Interviewer: The target is putative lipocalin-3 1 from Rhipicephalus: MAPLRLGIVMMLVVSATAEAHLFKYKELREGCNNTDLKRFWNTTEPIWTHTTAKAPGSDFSCLVDMKINENGSYMIFNRSFYSANTTVKNTLLLKGLVSPGNTFDQPGMLLYHTNGTTYAVENLLYESPDGQCGVFKFSKYPSELRFDLRVKNSSIAKPLDAGCSTFFSETYKYHQRRHHIRSLTVYNLSCQEILQPTKSGC

The starting binder is a nanobody: EVQLVESGGGLVQPGRSLTLSCAASGFRVVDYLTGWYRQAPGKQRELVAAIVFDLTFYADSVKGRFTISRDNAKNSIYLQMNSLRPEDTALYYCAAEQFLDDELKTYWGQGTQVTVSS

This is the structural model for those sequences.
Amino acid sequence: MAPLRLGIVMMLVVSATAEAHLFKYKELREGCNNTDLKRFWNTTEPIWTHTTAKAPGSDFSCLVDMKINENGSYMIFNRSFYSANTTVKNTLLLKGLVSPGNTFDQPGMLLYHTNGTTYAVENLLYESPDGQCGVFKFSKYPSELRFDLRVKNSSIAKPLDAGCSTFFSETYKYHQRRHHIRSLTVYNLSCQEILQPTKSGC
Amino acid sequence: EVQLVESGGGLVQPGRSLTLSCAASGFRVVDYLTGWYRQAPGKQRELVAAIVFDLTFYADSVKGRFTISRDNAKNSIYLQMNSLRPEDTALYYCAAEQFLDDELKTYWGQGTQVTVSS
């Protein structure tokens, strides 16, 4: 069953343009989407963030997730990225609980730091039929909200799936009016270098 | 040492309101998934409401009537219970959930009794 988050439900006081956009966004979610967070993460491939919609500042590039381990209810993965316009690699070791205790209205994962404190909540909003891409909502205290178009490594060099691209674009347009977010392409071919281990320990 | 101390329970008439408080020590409530569970006699403990970051979640049976909130400065969480019904009668527990050493651990308070009756 598709989630009924307030972000897509009956915003009756919005402008006519916003209402038309909201209804198109709702149709995409209901008619095209078979989201399965566990299926999306059931891979050993790197998962790239291709494009993100976020507030200006604190930019990143080459954001990639690599699953390390899993237990039926949780997973452990590395999230690596370059900060802003640097080549300084940052890696977070994260633990994710998929839909812990039915706490979320949408398919989601609560992410923790290794010290047991919370890092972020991520919700899978759209998944392509072949499971090669998805659109995620990322929420982190104290107010970081972004939307990511994520693509598995075997598909990252191909044209983006039309369903994922359209869903991301409509999600971005819908939220742009309420938030000051901008779309950024954060993947390019040189990003593949972040997957290499540090040269000090081949 | 992690501690959670509930207060605010009591006997109230149907339709009235009550506010539960949970004071935490040994950790910051902003860093954890925290919330309220309840257990009626002879029933399993069930989630009532939870909060993480600015996100809140409610059981269907309490949506629109109960509100969870967090005060980071007082390191506390609250449950505002409005339009109380006899079926809300239960022992209410404050909880914090931590995922450490590949285990999900839940820390519980002692519970505070809420009784809704004429």

How does it sit?

Designer: Nothing here is measured in an assay; structures and effects on binding are all model predictions. Numbering runs sequentially along each chain, not by an antibody scheme.

In the binder's CDR1, V30 rests on target Y141 and D31 pairs backbones with target T118. CDR2 lays F53 and L55 around target V121, and F57 on target F104. From CDR3, F99 meets target Y74, K95 and Y112, while D102 forms a salt bridge with that lysine.

Interviewer: What does D102->N do in CDR3?

Designer: It gives a better predicted binder, which becomes the incumbent, the design that later swaps build on. Asparagine still lies against target Y74, but loses aspartate's backbone hydrogen bond to it and the salt bridge with target K95. Elsewhere, binder D54 gains a hydrogen bond to target S143. Perhaps the salt bridge does not repay the cost of pulling a charge from water.

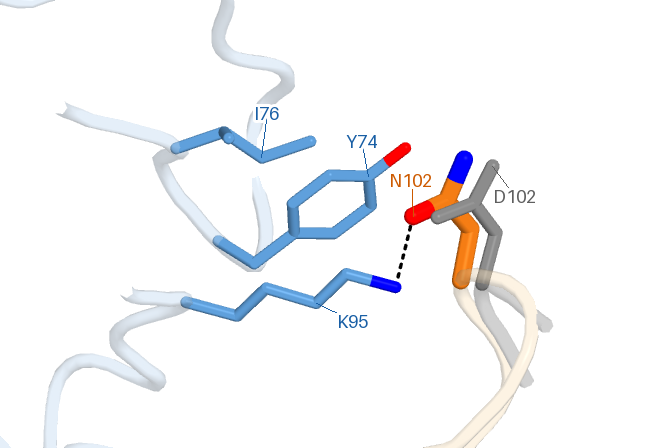
D102->N near target Y74, I76 and K95, with the old side chain gray, the new orange and target residues blue. Throughout, dashed lines are the polar contacts of just the one model drawn; only those that persist from model to model count as bonds in the text.

Interviewer: And Y32->K, in CDR1?

Designer: That scores below the incumbent. Tyrosine leans on target T117, whereas lysine only grazes target T118. A flexible, charged chain probably covers this loop less well than a flat ring.

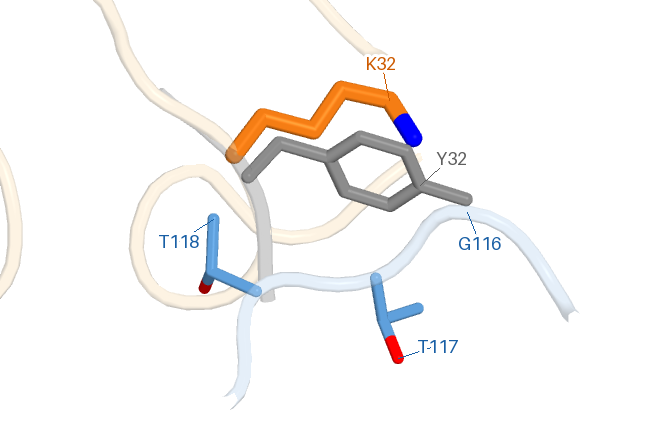
Y32->K beside target G116, T117 and T118.

Interviewer: What about its neighbour, L33->V?

Designer: It scores about level, so leucine stays. Both hydrophobic side chains reach target L110, suggesting some latitude in length. A new contact between binder F57 and target N102 brings no evident benefit.

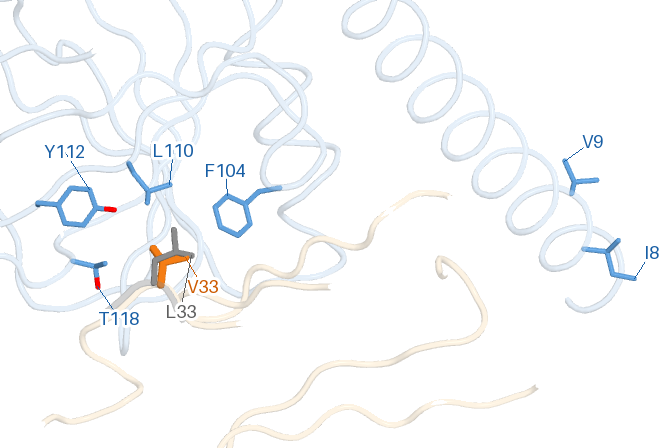
L33->V with target F104, L110 and Y112.

Interviewer: How does F57->I fare in CDR2?

Designer: There is little change, and the incumbent stands. Phenylalanine touches target T103 and F104, while isoleucine keeps only F104, so the aromatic ring appears dispensable.

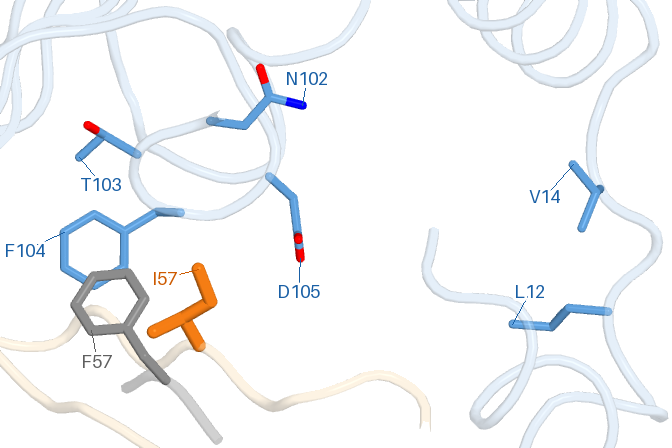
F57->I near target N102, T103 and F104.

Interviewer: And F53->L in the same loop?

Designer: The two designs roughly tie, and the swap is not kept. Leucine holds on to target Y119, A120, V121 and Y141 but gives up T118 and K140. As the pose moves, binder V52 reaches target L110 and binder D54 loses its bond to target S143. The gains and losses may cancel.

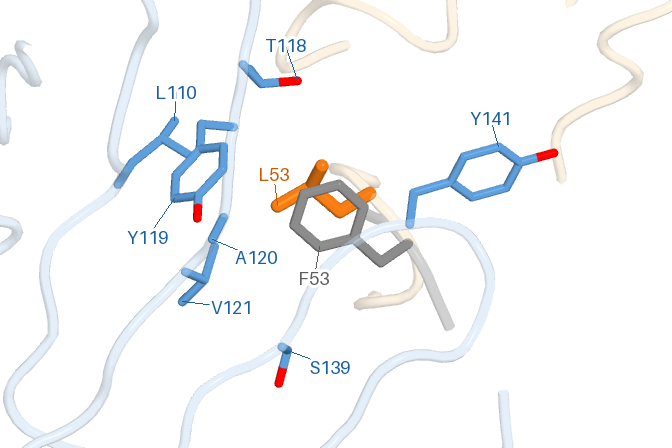
F53->L among target Y119, A120, V121 and Y141.

Interviewer: What comes of L104->I in CDR3?

Designer: Predicted binding is much the same, so leucine remains. The binder settles a little differently, but either isomer supplies a hydrophobic contact with target L97.

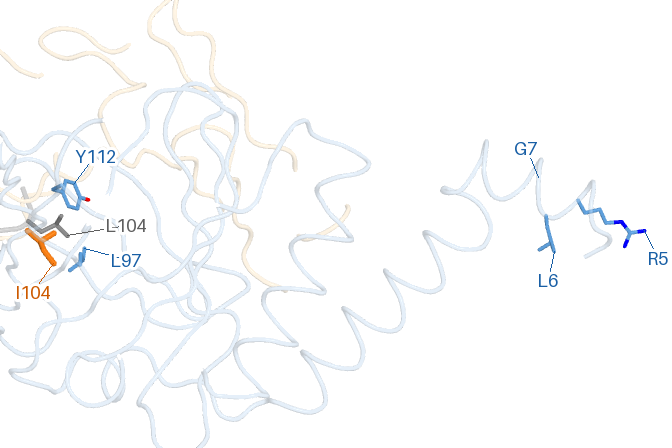
L104->I beside target L97 and Y112.

Interviewer: Back in CDR2, what about F57->K?

Designer: This design scores above the incumbent and replaces it. Lysine leaves target T103, stays against F104 and donates a hydrogen bond to the backbone of the target's N102. The pose adjusts, bringing binder L55 onto target F104 too. Lysine plausibly suits this loop because its carbon chain can pack while its amine reaches a carbonyl, a combination neither phenylalanine nor isoleucine offers.

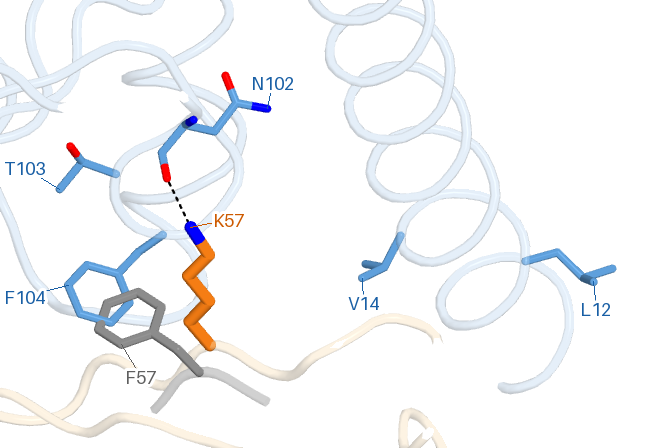
F57->K with target N102, T103 and F104.

Interviewer: What happens with F99->Y in CDR3?

Designer: It is a far poorer predicted binder. The ring still meets target Y74, K95 and Y112, but the binder's N102 loses its contact with target Y74 and a hydrogen bond it makes to target K95 in the incumbent. The added hydroxyl may crowd that neighbouring arrangement.

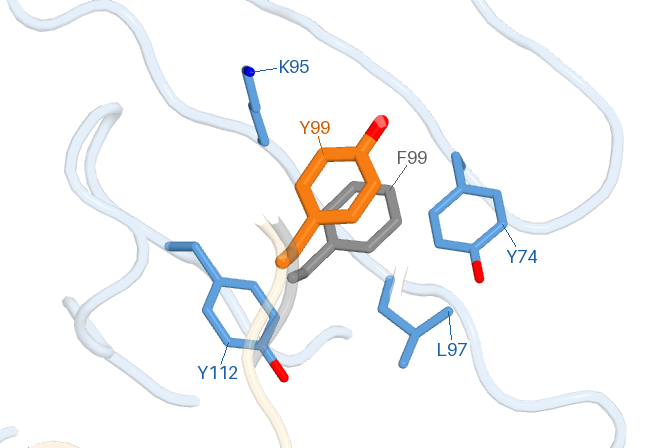
F99->Y among target Y74, K95, L97 and Y112.

Interviewer: And K57->Y in CDR2?

Designer: That falls below the incumbent. Tyrosine retains target F104, but the pose changes and the bond to the backbone of target N102 disappears. This fits the idea that lysine contributes something beyond packing.

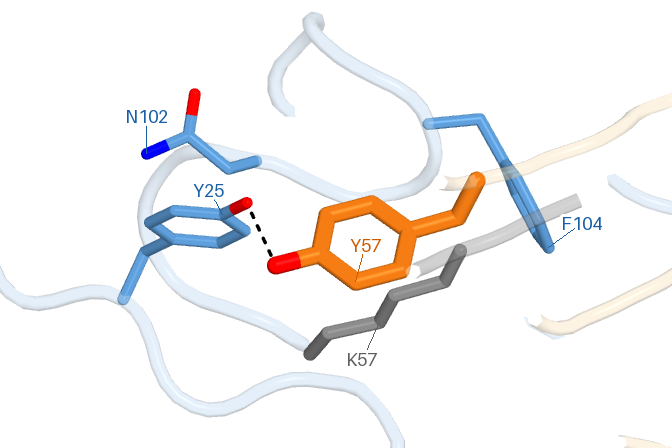
K57->Y near target Y25, N102 and F104.

Interviewer: How about F99->S in CDR3?

Designer: It scores far below the incumbent. No reliable pose emerges, so there are no new contacts to read. Presumably small, polar serine cannot replace a ring lying against target Y74, K95 and Y112.

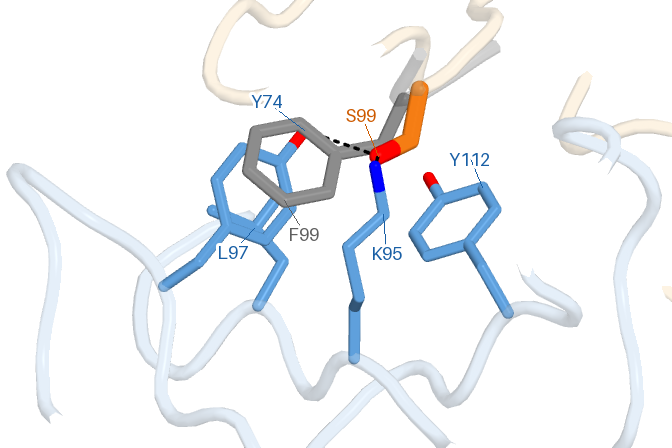
F99->S with target Y74, K95, L97 and Y112.

Interviewer: What does F53->A do in CDR2?

Designer: It makes a better predicted binder and is carried forward. Phenylalanine spreads over target T118 through V121, K140 and Y141, while alanine merely brushes S139 and Y141. Binder V52 gains target L110, but it also does so with leucine at 53, which only ties. Removing bulk may let the loop sit more comfortably, though the contacts alone do not explain the gain.

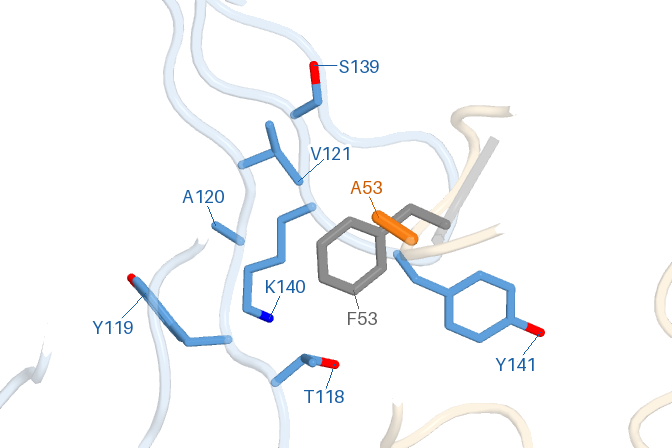
F53->A among target T118, V121, S139 and Y141.

Interviewer: And F99->L in CDR3?

Designer: The design scores below the new incumbent. Phenylalanine now touches target L97 as well as Y74, K95 and Y112, and leucine keeps only the tyrosines. It seems too small to span this patch of strands.

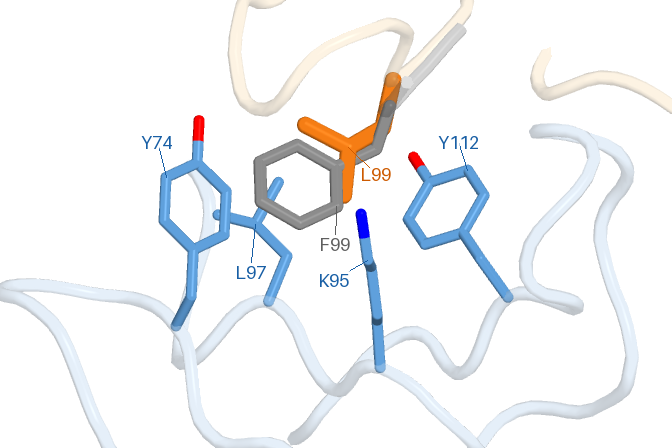
F99->L beside target Y74, K95, L97 and Y112.

Interviewer: Next door, what about L100->Q?

Designer: A poorer predicted binder results. Leucine lies against target N115 and G116, whereas glutamine finds no lasting partner. Its polar amide may prefer water to the surface of that loop.

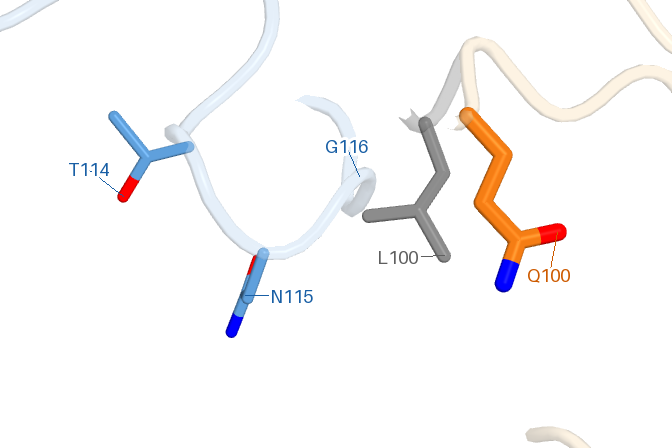
L100->Q near target T114, N115 and G116.

Interviewer: How does V30->T fare in CDR1?

Designer: It comes out about even, and valine stays. Threonine has a similar branched shape and also rests on target Y141. Binder D54 loses touch with that ring, at no clear cost.

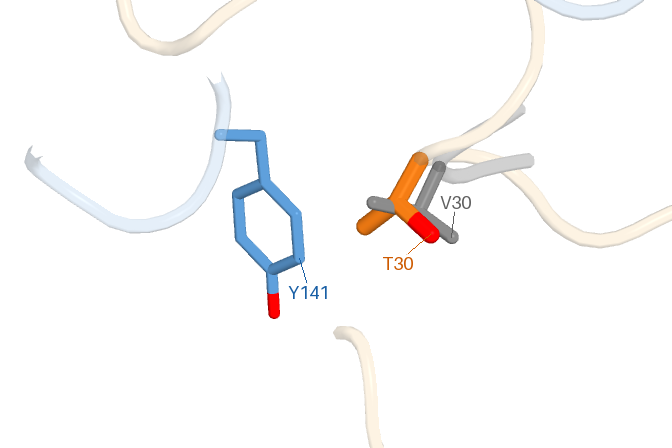
V30->T beside target Y141.

Interviewer: And the charge reversal beside it, D31->K?

Designer: That scores below the incumbent. Both residues touch target T117 and make the same backbone hydrogen bonds with target T118, so the local contacts leave the drop unexplained. Farther off, binder V52 trades target L110 for V121, and binder A53 settles on target Y141. Either that rearrangement or the charge could matter.

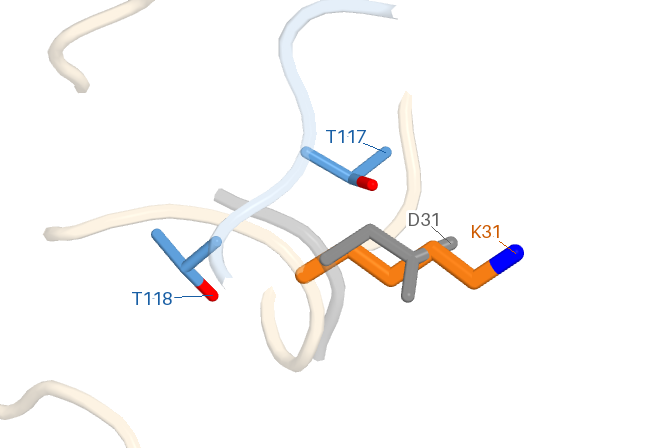
D31->K with target T117 and T118.

Interviewer: What about F99->M in CDR3?

Designer: It is a poorer predicted binder. Methionine reaches target Y74, L97 and Y112 but misses K95, and binder L100 slips off target N115. A flexible hydrophobic chain apparently cannot stand in for the rigid ring.

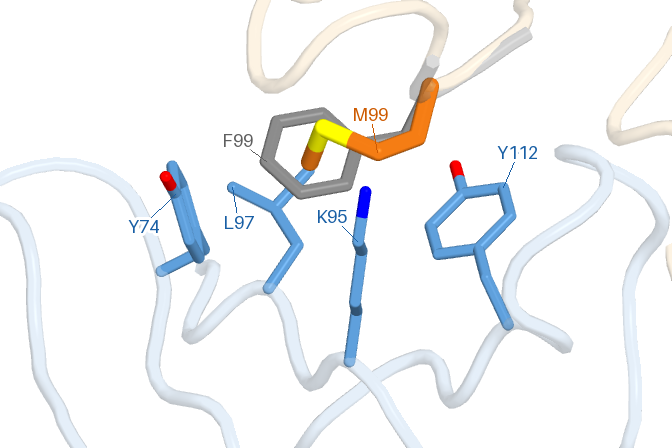
F99->M among target Y74, K95, L97 and Y112.

Interviewer: And D54->N in CDR2?

Designer: It scores below the incumbent. Aspartate rests on target Y141 and hydrogen-bonds to the backbone of target S143, while asparagine bonds instead to the backbones of target K140 and P142. An amide can donate hydrogen bonds where a carboxylate only accepts, which may draw it into a less useful arrangement.

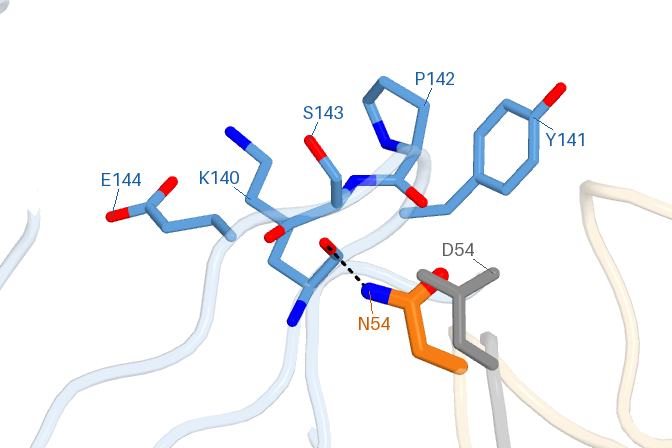
D54->N near target K140, Y141, P142 and S143.

Interviewer: Which design is best overall?

Designer: The one carrying D102->N, F57->K and F53->A, a far better predicted binder than the start, with a confidently modelled interface. Its sequence is: EVQLVESGGGLVQPGRSLTLSCAASGFRVVDYLTGWYRQAPGKQRELVAAIVADLTKYADSVKGRFTISRDNAKNSIYLQMNSLRPEDTALYYCAAEQFLDNELKTYWGQGTQVTVSS

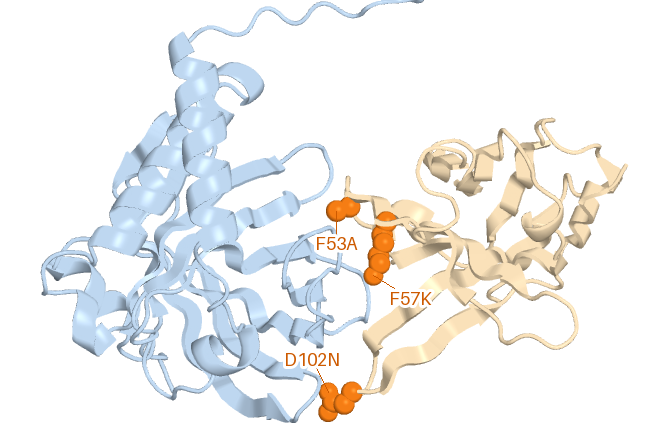
The whole complex, with the target pale blue, the binder pale orange and the side chains from D102->N, F57->K and F53->A as orange spheres.

Interviewer: So what does this target want from a binder?

Designer: In CDR3, the predictions favor phenylalanine at 99, lying across target Y74, K95, L97 and Y112. Leucine and methionine fall short there, and tyrosine and serine fall far short. Beside it, they prefer leucine to glutamine at 100, against target N115 and G116, and neutral asparagine to aspartate at 102, hydrogen-bonding to target Y74 and K95.

In CDR2, they favor a small alanine at 53, aspartate at 54 for the backbone of target S143, and lysine over an aromatic ring at 57. That lysine still lies on target F104 in the best design, although its bond to target N102 no longer shows.

In CDR1, they favor keeping D31 and Y32 along target T117 and T118, and avoiding lysine at either. Binder positions 30, 33 and 104 tolerate the conservative swaps tried. Across the interface, neither a salt bridge nor a broad set of contacts guarantees that a residue helps predicted binding.